The target was an IrrE N-terminal-like domain-containing protein from Eubacteriales.

Target sequence: MTTTESLLDLIEQNNIEVYLGSMPAAKSASANIGDDYYIALDEQSLESTAEARCRLAHEAGHCITGSFYNLYAPLDRRSKHERRADKWAVKKLIPKDELETQLRQGLEPYELAEYFNVTENYIHKAIEFYFECGMS

Starting minibinder sequence: SNEEIIKKLLDLVKELSEFSEELSKSVNDFIKKIKKRKKKNSELAIIAFIAILIASYAMGNNKEDYLKRLEKIAKDVNVNVDPSN

A model of the two together, with the target as the first chain:
Amino acid sequence: MTTTESLLDLIEQNNIEVYLGSMPAAKSASANIGDDYYIALDEQSLESTAEARCRLAHEAGHCITGSFYNLYAPLDRRSKHERRADKWAVKKLIPKDELETQLRQGLEPYELAEYFNVTENYIHKAIEFYFECGMS
Amino acid sequence: SNEEIIKKLLDLVKELSEFSEELSKSVNDFIKKIKKRKKKNSELAIIAFIAILIASYAMGNNKEDYLKRLEKIAKDVNVNVDPSN
């Protein structure tokens, strides 16, 4: 089971400052200067604790994996960095073994989202990441 | 210096705020919160969050010339902004 405490511990250990406030035209963002990292979350966009956990983990993923990109980078390069951040977040919030256990219990995506306290979108990302093998 | 970078970023905020006060209000909100915490490197935090807010606004409102100016002013800041979920 992934916990908010584990995520907050990593944030503290990795020199990451988190601030919530009103953000124009974005729901979250992160930045790096030298060895320091910063996360901004838009307070009005956090509709649930599940969404808050996923957004914080996503931005922390950028910080911890070092997946930052130039503001002018091509969209395909941005997609690779975003996938890396989401992959990290999935591993932190939705441990593979625990997801397998709940899938064997027959939980539907909405039930899995409740169980892990994440968005359904993140459940779909986790399934894709962990179990989607190459199609033949 | 950090003080010079902050001044240039605030000038950019002022120019962008002529289109909408949204950015200026967001910047003031974050600066106030950063200063209340009184941590080391308050200037770096201020630079990072102003850069985040300028990037977010400029990307969301198609102000590409301002993104280029941001990059020149804050060369050492790496920023990720995801306007979509």

All structures and binding outcomes described here were predicted from modelled complexes, and none was measured.

The first variant, Phe30→Arg/Asp82→Ser, was a non-event for predicted binding. In the binder's second helix, Phe30 had covered target Tyr19, Leu20, Gly21, Met23 and Ala40; arginine kept only Tyr19 and added a salt bridge to target Glu17. On the binder's strand, Asp82 had sat near the like-charged target Glu82, whereas serine paired its backbone with target Lys27 and Ser28 and hydrogen-bonded to Arg55, His58 and Glu59. Gains and losses may have cancelled, and the starting sequence remained the working design.

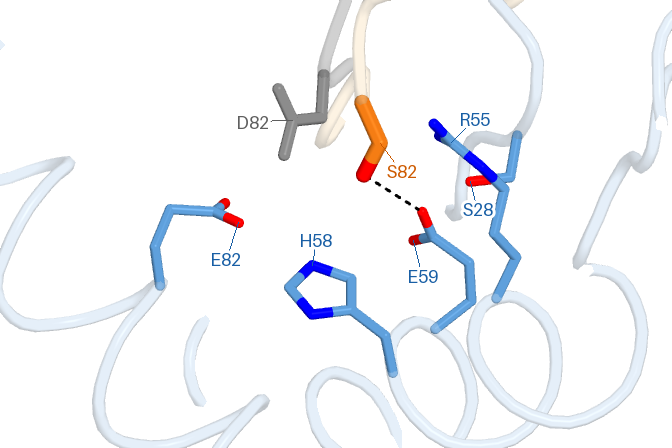
Asp82→Ser near target Ser28, Arg55, His58, Glu59 and Glu82, with the old side chain gray, the new one orange and target residues blue. Dashes in these pictures mark polar contacts in a single prediction; the discussion ignores those that don't recur across predictions.

With Val79→Ile, the binder was expected to bind about as tightly. Both side chains at this loop position rested against target Leu71, so the extra carbon found no new partner.

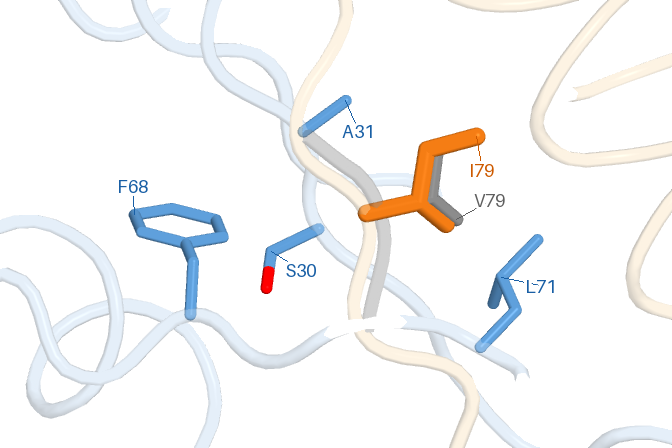
Val79→Ile beside target Phe68 and Leu71.

Asn80→Glu tied with the working design in predicted binding. The strand residue still paired with the backbone of target Ser30 and lay against His62, Phe68 and Tyr69. Glutamate added hydrogen bonds to target Ser30 and His62, but brought negative charge near Glu59 and Glu82, which may have offset them.

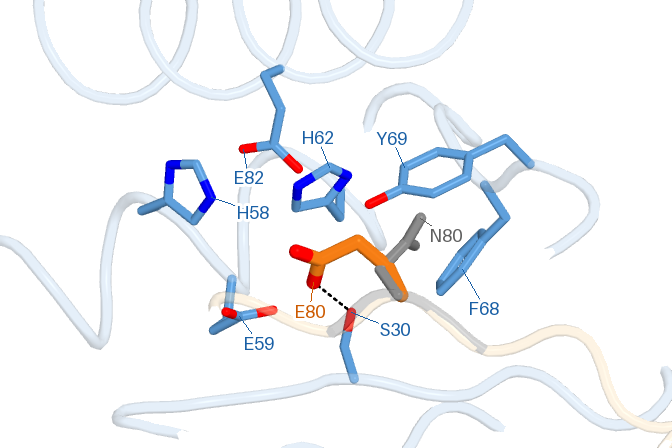
Asn80→Glu among target Ser30, Glu59, His62, Phe68, Tyr69 and Glu82.

Asp29→Gln/Val81→Ile made no real difference to modelled binding. Glutamine preserved the second helix's hydrogen bond to the backbone of target Ser22 and also touched Gly21. On the strand, isoleucine only grazed the target, much as valine had.

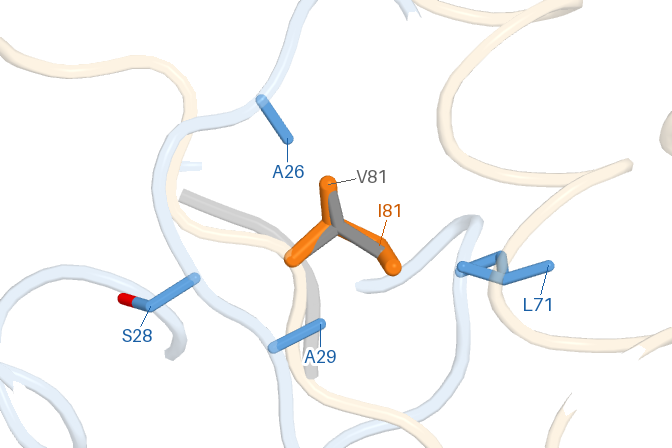
Val81→Ile near target Ala26, Ser28, Ala29 and Leu71.

With Glu22→Ala, predicted affinity stayed about level. Alanine met target Pro24 from the second helix just as glutamate had, suggesting that this contact did not need a long or charged side chain.

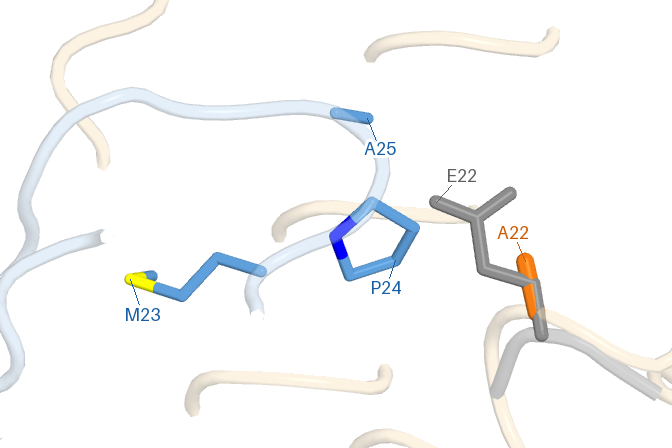
Glu22→Ala beside target Met23, Pro24 and Ala25.

Asp82→Val came out ahead in predicted binding and became the working design. Aspartate had been close to the negative charge of target Glu82. Valine instead paired with the backbone of target Ser30 and nestled against His62, Phe68 and Tyr69, the site previously held by binder Asn80. The strand had shifted register by two residues, and Asn80 replaced binder Asn78 as the partner of target Asn32. In the third helix, binder Ser56 also gained contact with target Pro24 and a hydrogen bond to the Ala26 backbone.

Valine favors strands and suits aromatic surroundings, which probably explained the gain. Removing the charge may not have been enough, since the earlier serine variant had only tied, albeit with a second substitution.

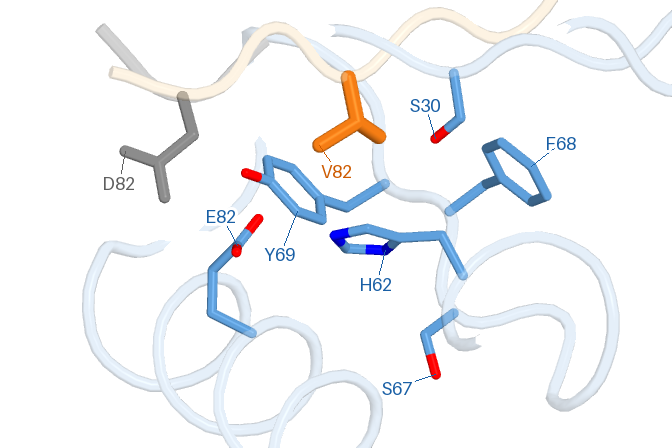
Asp82→Val near target Ser30, His62, Phe68, Tyr69 and Glu82, with the old binder laid onto the new pose.

Leu23→Met/Gly60→Asp was neutral for predicted binding. Methionine in the second helix remained at the fringe of target Pro24, while aspartate in the third made firmer contact with Ala25 than glycine had. Binder Ser56 lost its contacts with target Pro24 and Ala26, without an evident net cost.

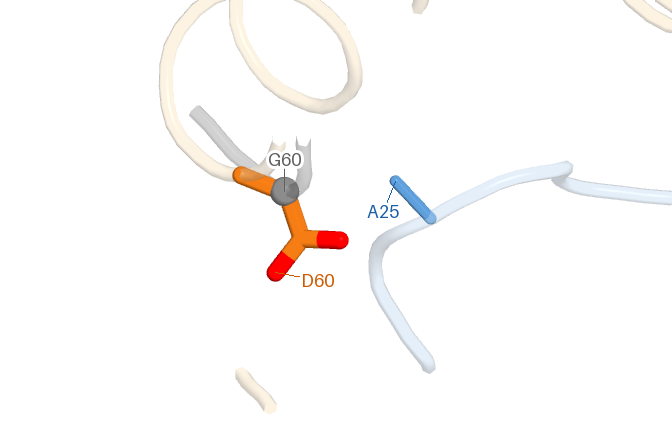
Gly60→Asp beside target Ala25.

With Asn80→Glu/Val82→Ile, the binder was expected to hold on about as well. Isoleucine reproduced valine's backbone pairing and its fit against target His62, Phe68 and Tyr69, so the site appeared to accept either branched hydrophobic residue. Glutamate kept the backbone pairing with target Asn32 but lost asparagine's additional hydrogen bond to it.

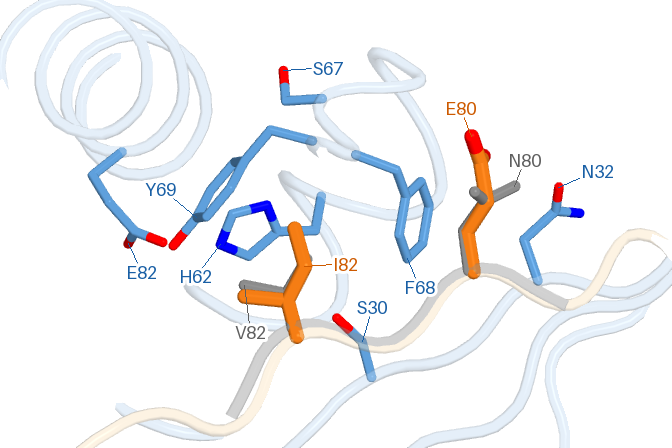
Val82→Ile and Asn80→Glu near target Ser30, Asn32, His62, Phe68 and Tyr69.

Asn80→Glu alone, now in the shifted register, also drew level in the predictions. Contact with target Phe68 and pairing with Asn32 survived, while the additional hydrogen bond disappeared. The backbone seemed to matter more here than the side chain.

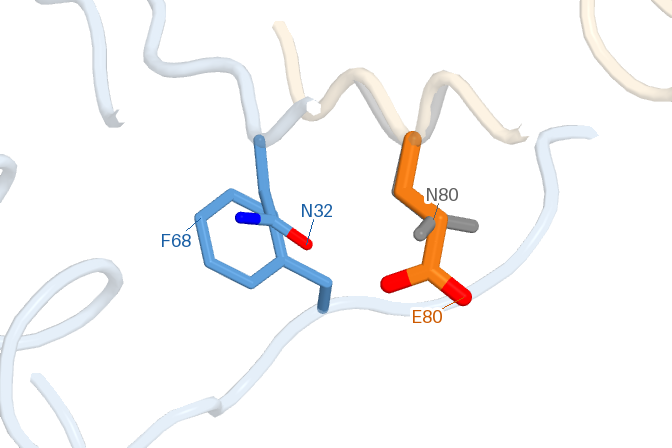
Asn80→Glu beside target Asn32 and Phe68.

Leu67→Lys left computed binding essentially unchanged. In the fourth helix, leucine had only brushed target Leu71, whereas lysine lay against Tyr72, to which binder Glu64 now also hydrogen-bonded. Binder Ser56 again lost its contacts, possibly balancing these additions.

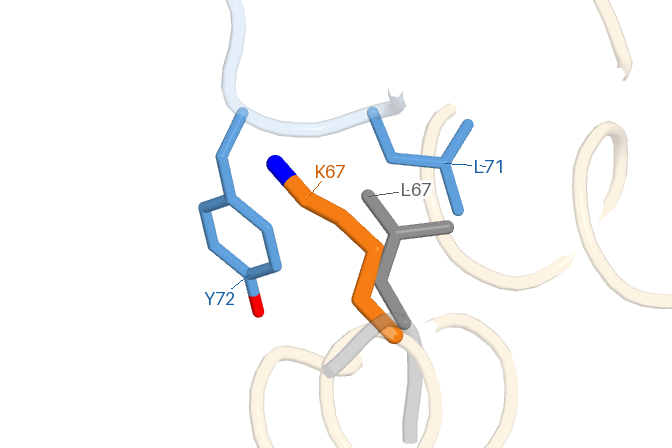
Leu67→Lys near target Leu71 and Tyr72.

With Arg37→Gln/Phe49→Ala, binding was predicted to be about as tight. Glutamine kept the second helix's contact with target Tyr19. In the third helix, Phe49 had spanned target Tyr19, Tyr38, Ile39 and Ala40, and alanine made no lasting contact. Binder Ala45 reached target Tyr19 and Phe30 reached Ser22, but the contacts did not fully explain why the ring was so easily spared.

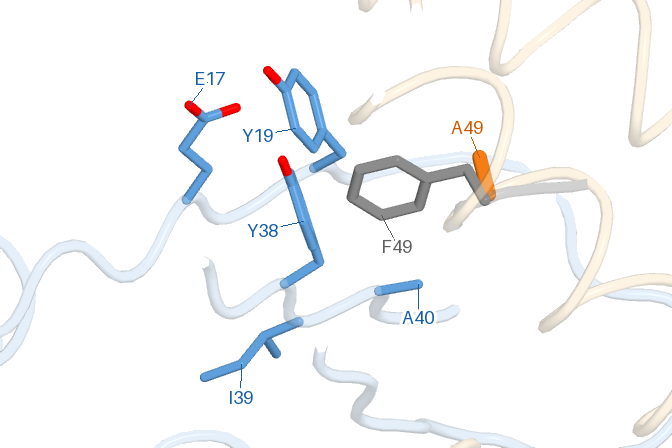
Phe49→Ala facing target Tyr19, Tyr38, Ile39 and Ala40.

Glu71→Tyr/Pro83→Ile held the advantage in predicted binding, and both substitutions entered the working design. In the fourth helix, glutamate had touched only target Tyr72. Tyrosine lay along target Asn70, Leu71 and Tyr72 and hydrogen-bonded to Asn70, a plausible match of a ring and hydroxyl to a partly hydrophobic, partly polar loop. Isoleucine at 83 remained peripheral, like proline, but may have steadied the strand by restoring a backbone NH. Neither substitution was tested alone, so the credit could not be divided.

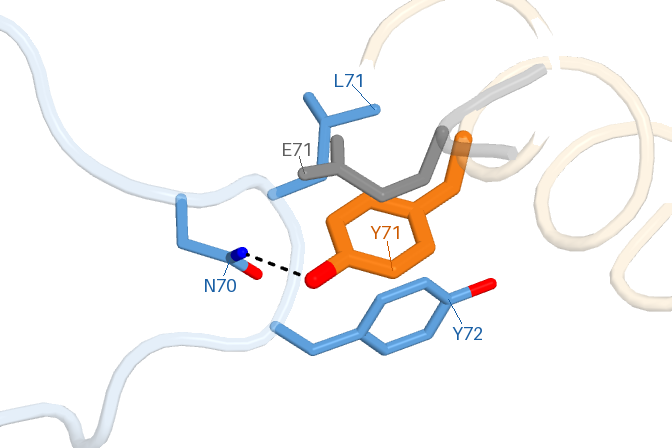
Glu71→Tyr against target Asn70, Leu71 and Tyr72.

Ser56→Leu was a large loss for predicted binding, and the working design kept serine. That small residue had fitted against target Pro24 and hydrogen-bonded to the Ala26 backbone. Leucine touched target Met23, Pro24 and Ala26 but could not make the bond, and its neighbors in the third helix lost contacts: Ile52 with target Ala40, and Leu53 with target Met23. Earlier variants had shed the same hydrogen bond without a net penalty, so the likelier cause was bulk wedging the helix away from the target.

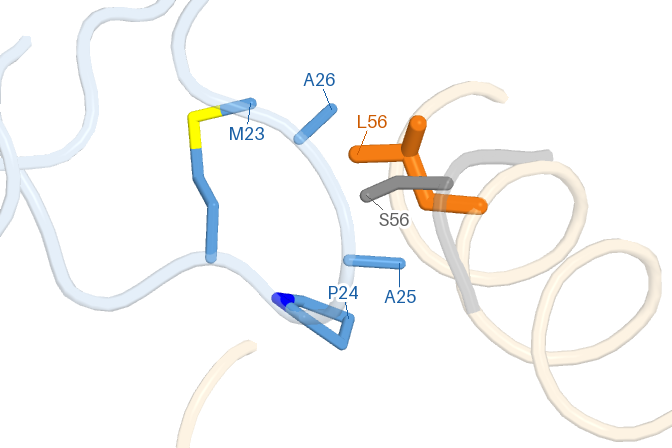
Ser56→Leu against target Met23, Pro24, Ala25 and Ala26.

With Asp29→Ala/Phe49→Thr, the binder was expected to bind much as before. Alanine gave up the hydrogen bond to target Ser22, and threonine only skimmed Tyr19 where phenylalanine had covered a broad patch. Binder Ile52 gained contact with target Ser30, though this hardly accounted for the tolerance. Once again, the ring at 49 appeared dispensable.

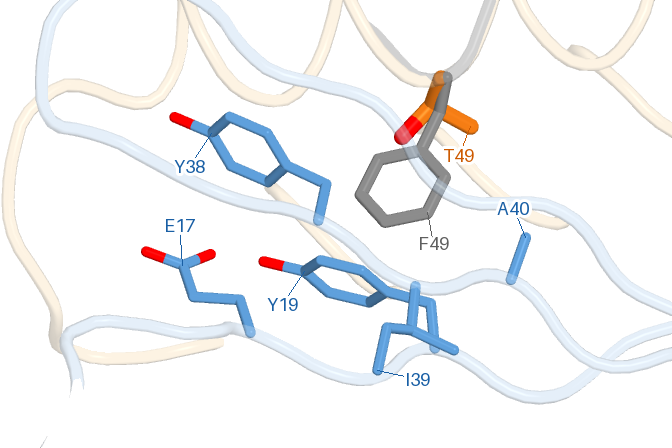
Phe49→Thr facing target Tyr19, Tyr38, Ile39 and Ala40.

Arg37→Leu/Asn78→His and the working design were evenly matched in predicted binding. Leucine leaned on target Tyr19 as arginine and glutamine had, suggesting that the contact needed no charge. Histidine in the binder's loop stayed as marginal to target Asn32, Ile33 and Gly34 as asparagine had been.

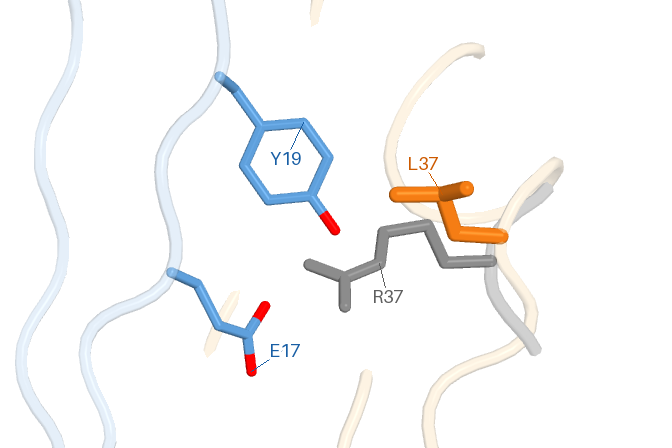
Arg37→Leu near target Glu17 and Tyr19.

Asn80→Glu, on the design now carrying Tyr71 and Ile83, was again a non-event for modelled binding. Glutamate retained the backbone pairing with target Asn32 and the contact with Phe68, and losing the additional hydrogen bond had no apparent cost.

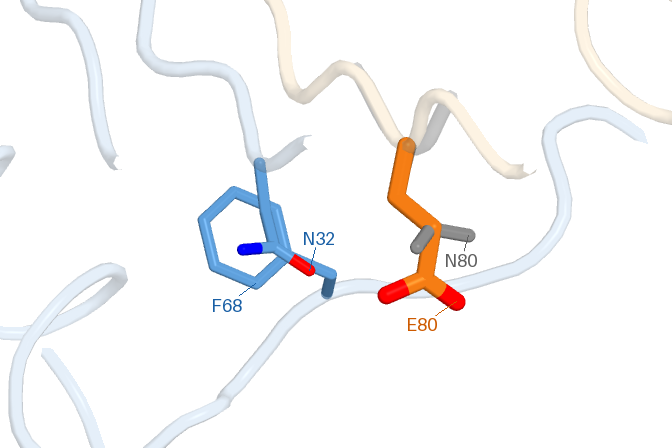
Asn80→Glu next to target Asn32 and Phe68.

With Lys39→Pro/Glu64→Tyr, expected affinity was about the same. Proline removed a salt bridge between a binder loop and target Glu17, while tyrosine in the fourth helix stayed as distant an acquaintance of target Tyr72 as glutamate had been. The bridge probably contributed little, as is common for charge pairs exposed to water.

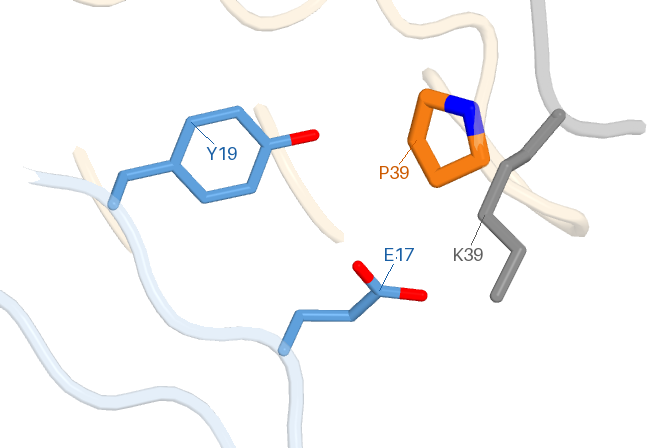
Lys39→Pro near target Glu17 and Tyr19.

The best design overall carried Glu71→Tyr/Asp82→Val/Pro83→Ile. It was predicted to bind far better than the starting design, with a confidently modelled interface.

Final sequence: SNEEIIKKLLDLVKELSEFSEELSKSVNDFIKKIKKRKKKNSELAIIAFIAILIASYAMGNNKEDYLKRLYKIAKDVNVNVVISN

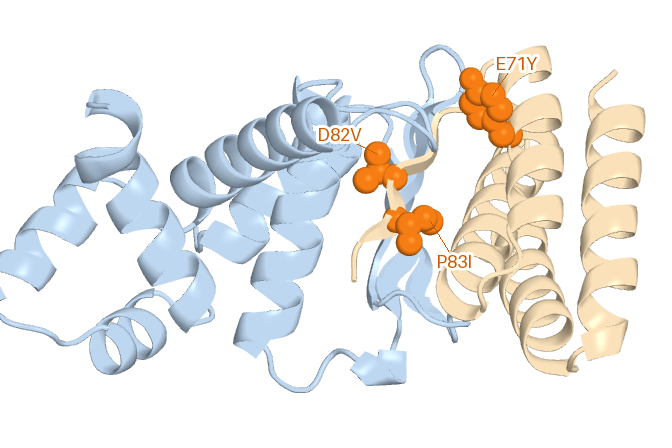
The final complex, with the target pale blue, the binder pale orange and the side chains that differ from the start as orange spheres.

The predictions favored a binder strand paired along target Lys27 to Asn32, through the backbones of binder positions 80, 82 and 84. Position 82 did best with valine or isoleucine against target His62, Phe68 and Tyr69, while position 80 accepted asparagine or glutamate. Tyrosine at 71, lying along target Asn70 to Tyr72, was favored together with isoleucine in place of proline at 83. Position 56 appeared to need a small residue such as serine beside target Pro24 and Ala26.

Hydrophobic binder residues Ile47, Ala48, Ile52 and Leu53 covered target Ile33, Tyr38, Ala40 and Met23, although they were never varied. Binder Phe30 and Phe49 made broad contacts around target Tyr19, yet each could be replaced within a paired substitution, and positions 22, 29, 37 and 39 were similarly permissive. What the predictions argued against was aspartate at 82, near the target's own Glu82, and above all a bulky side chain such as leucine at 56.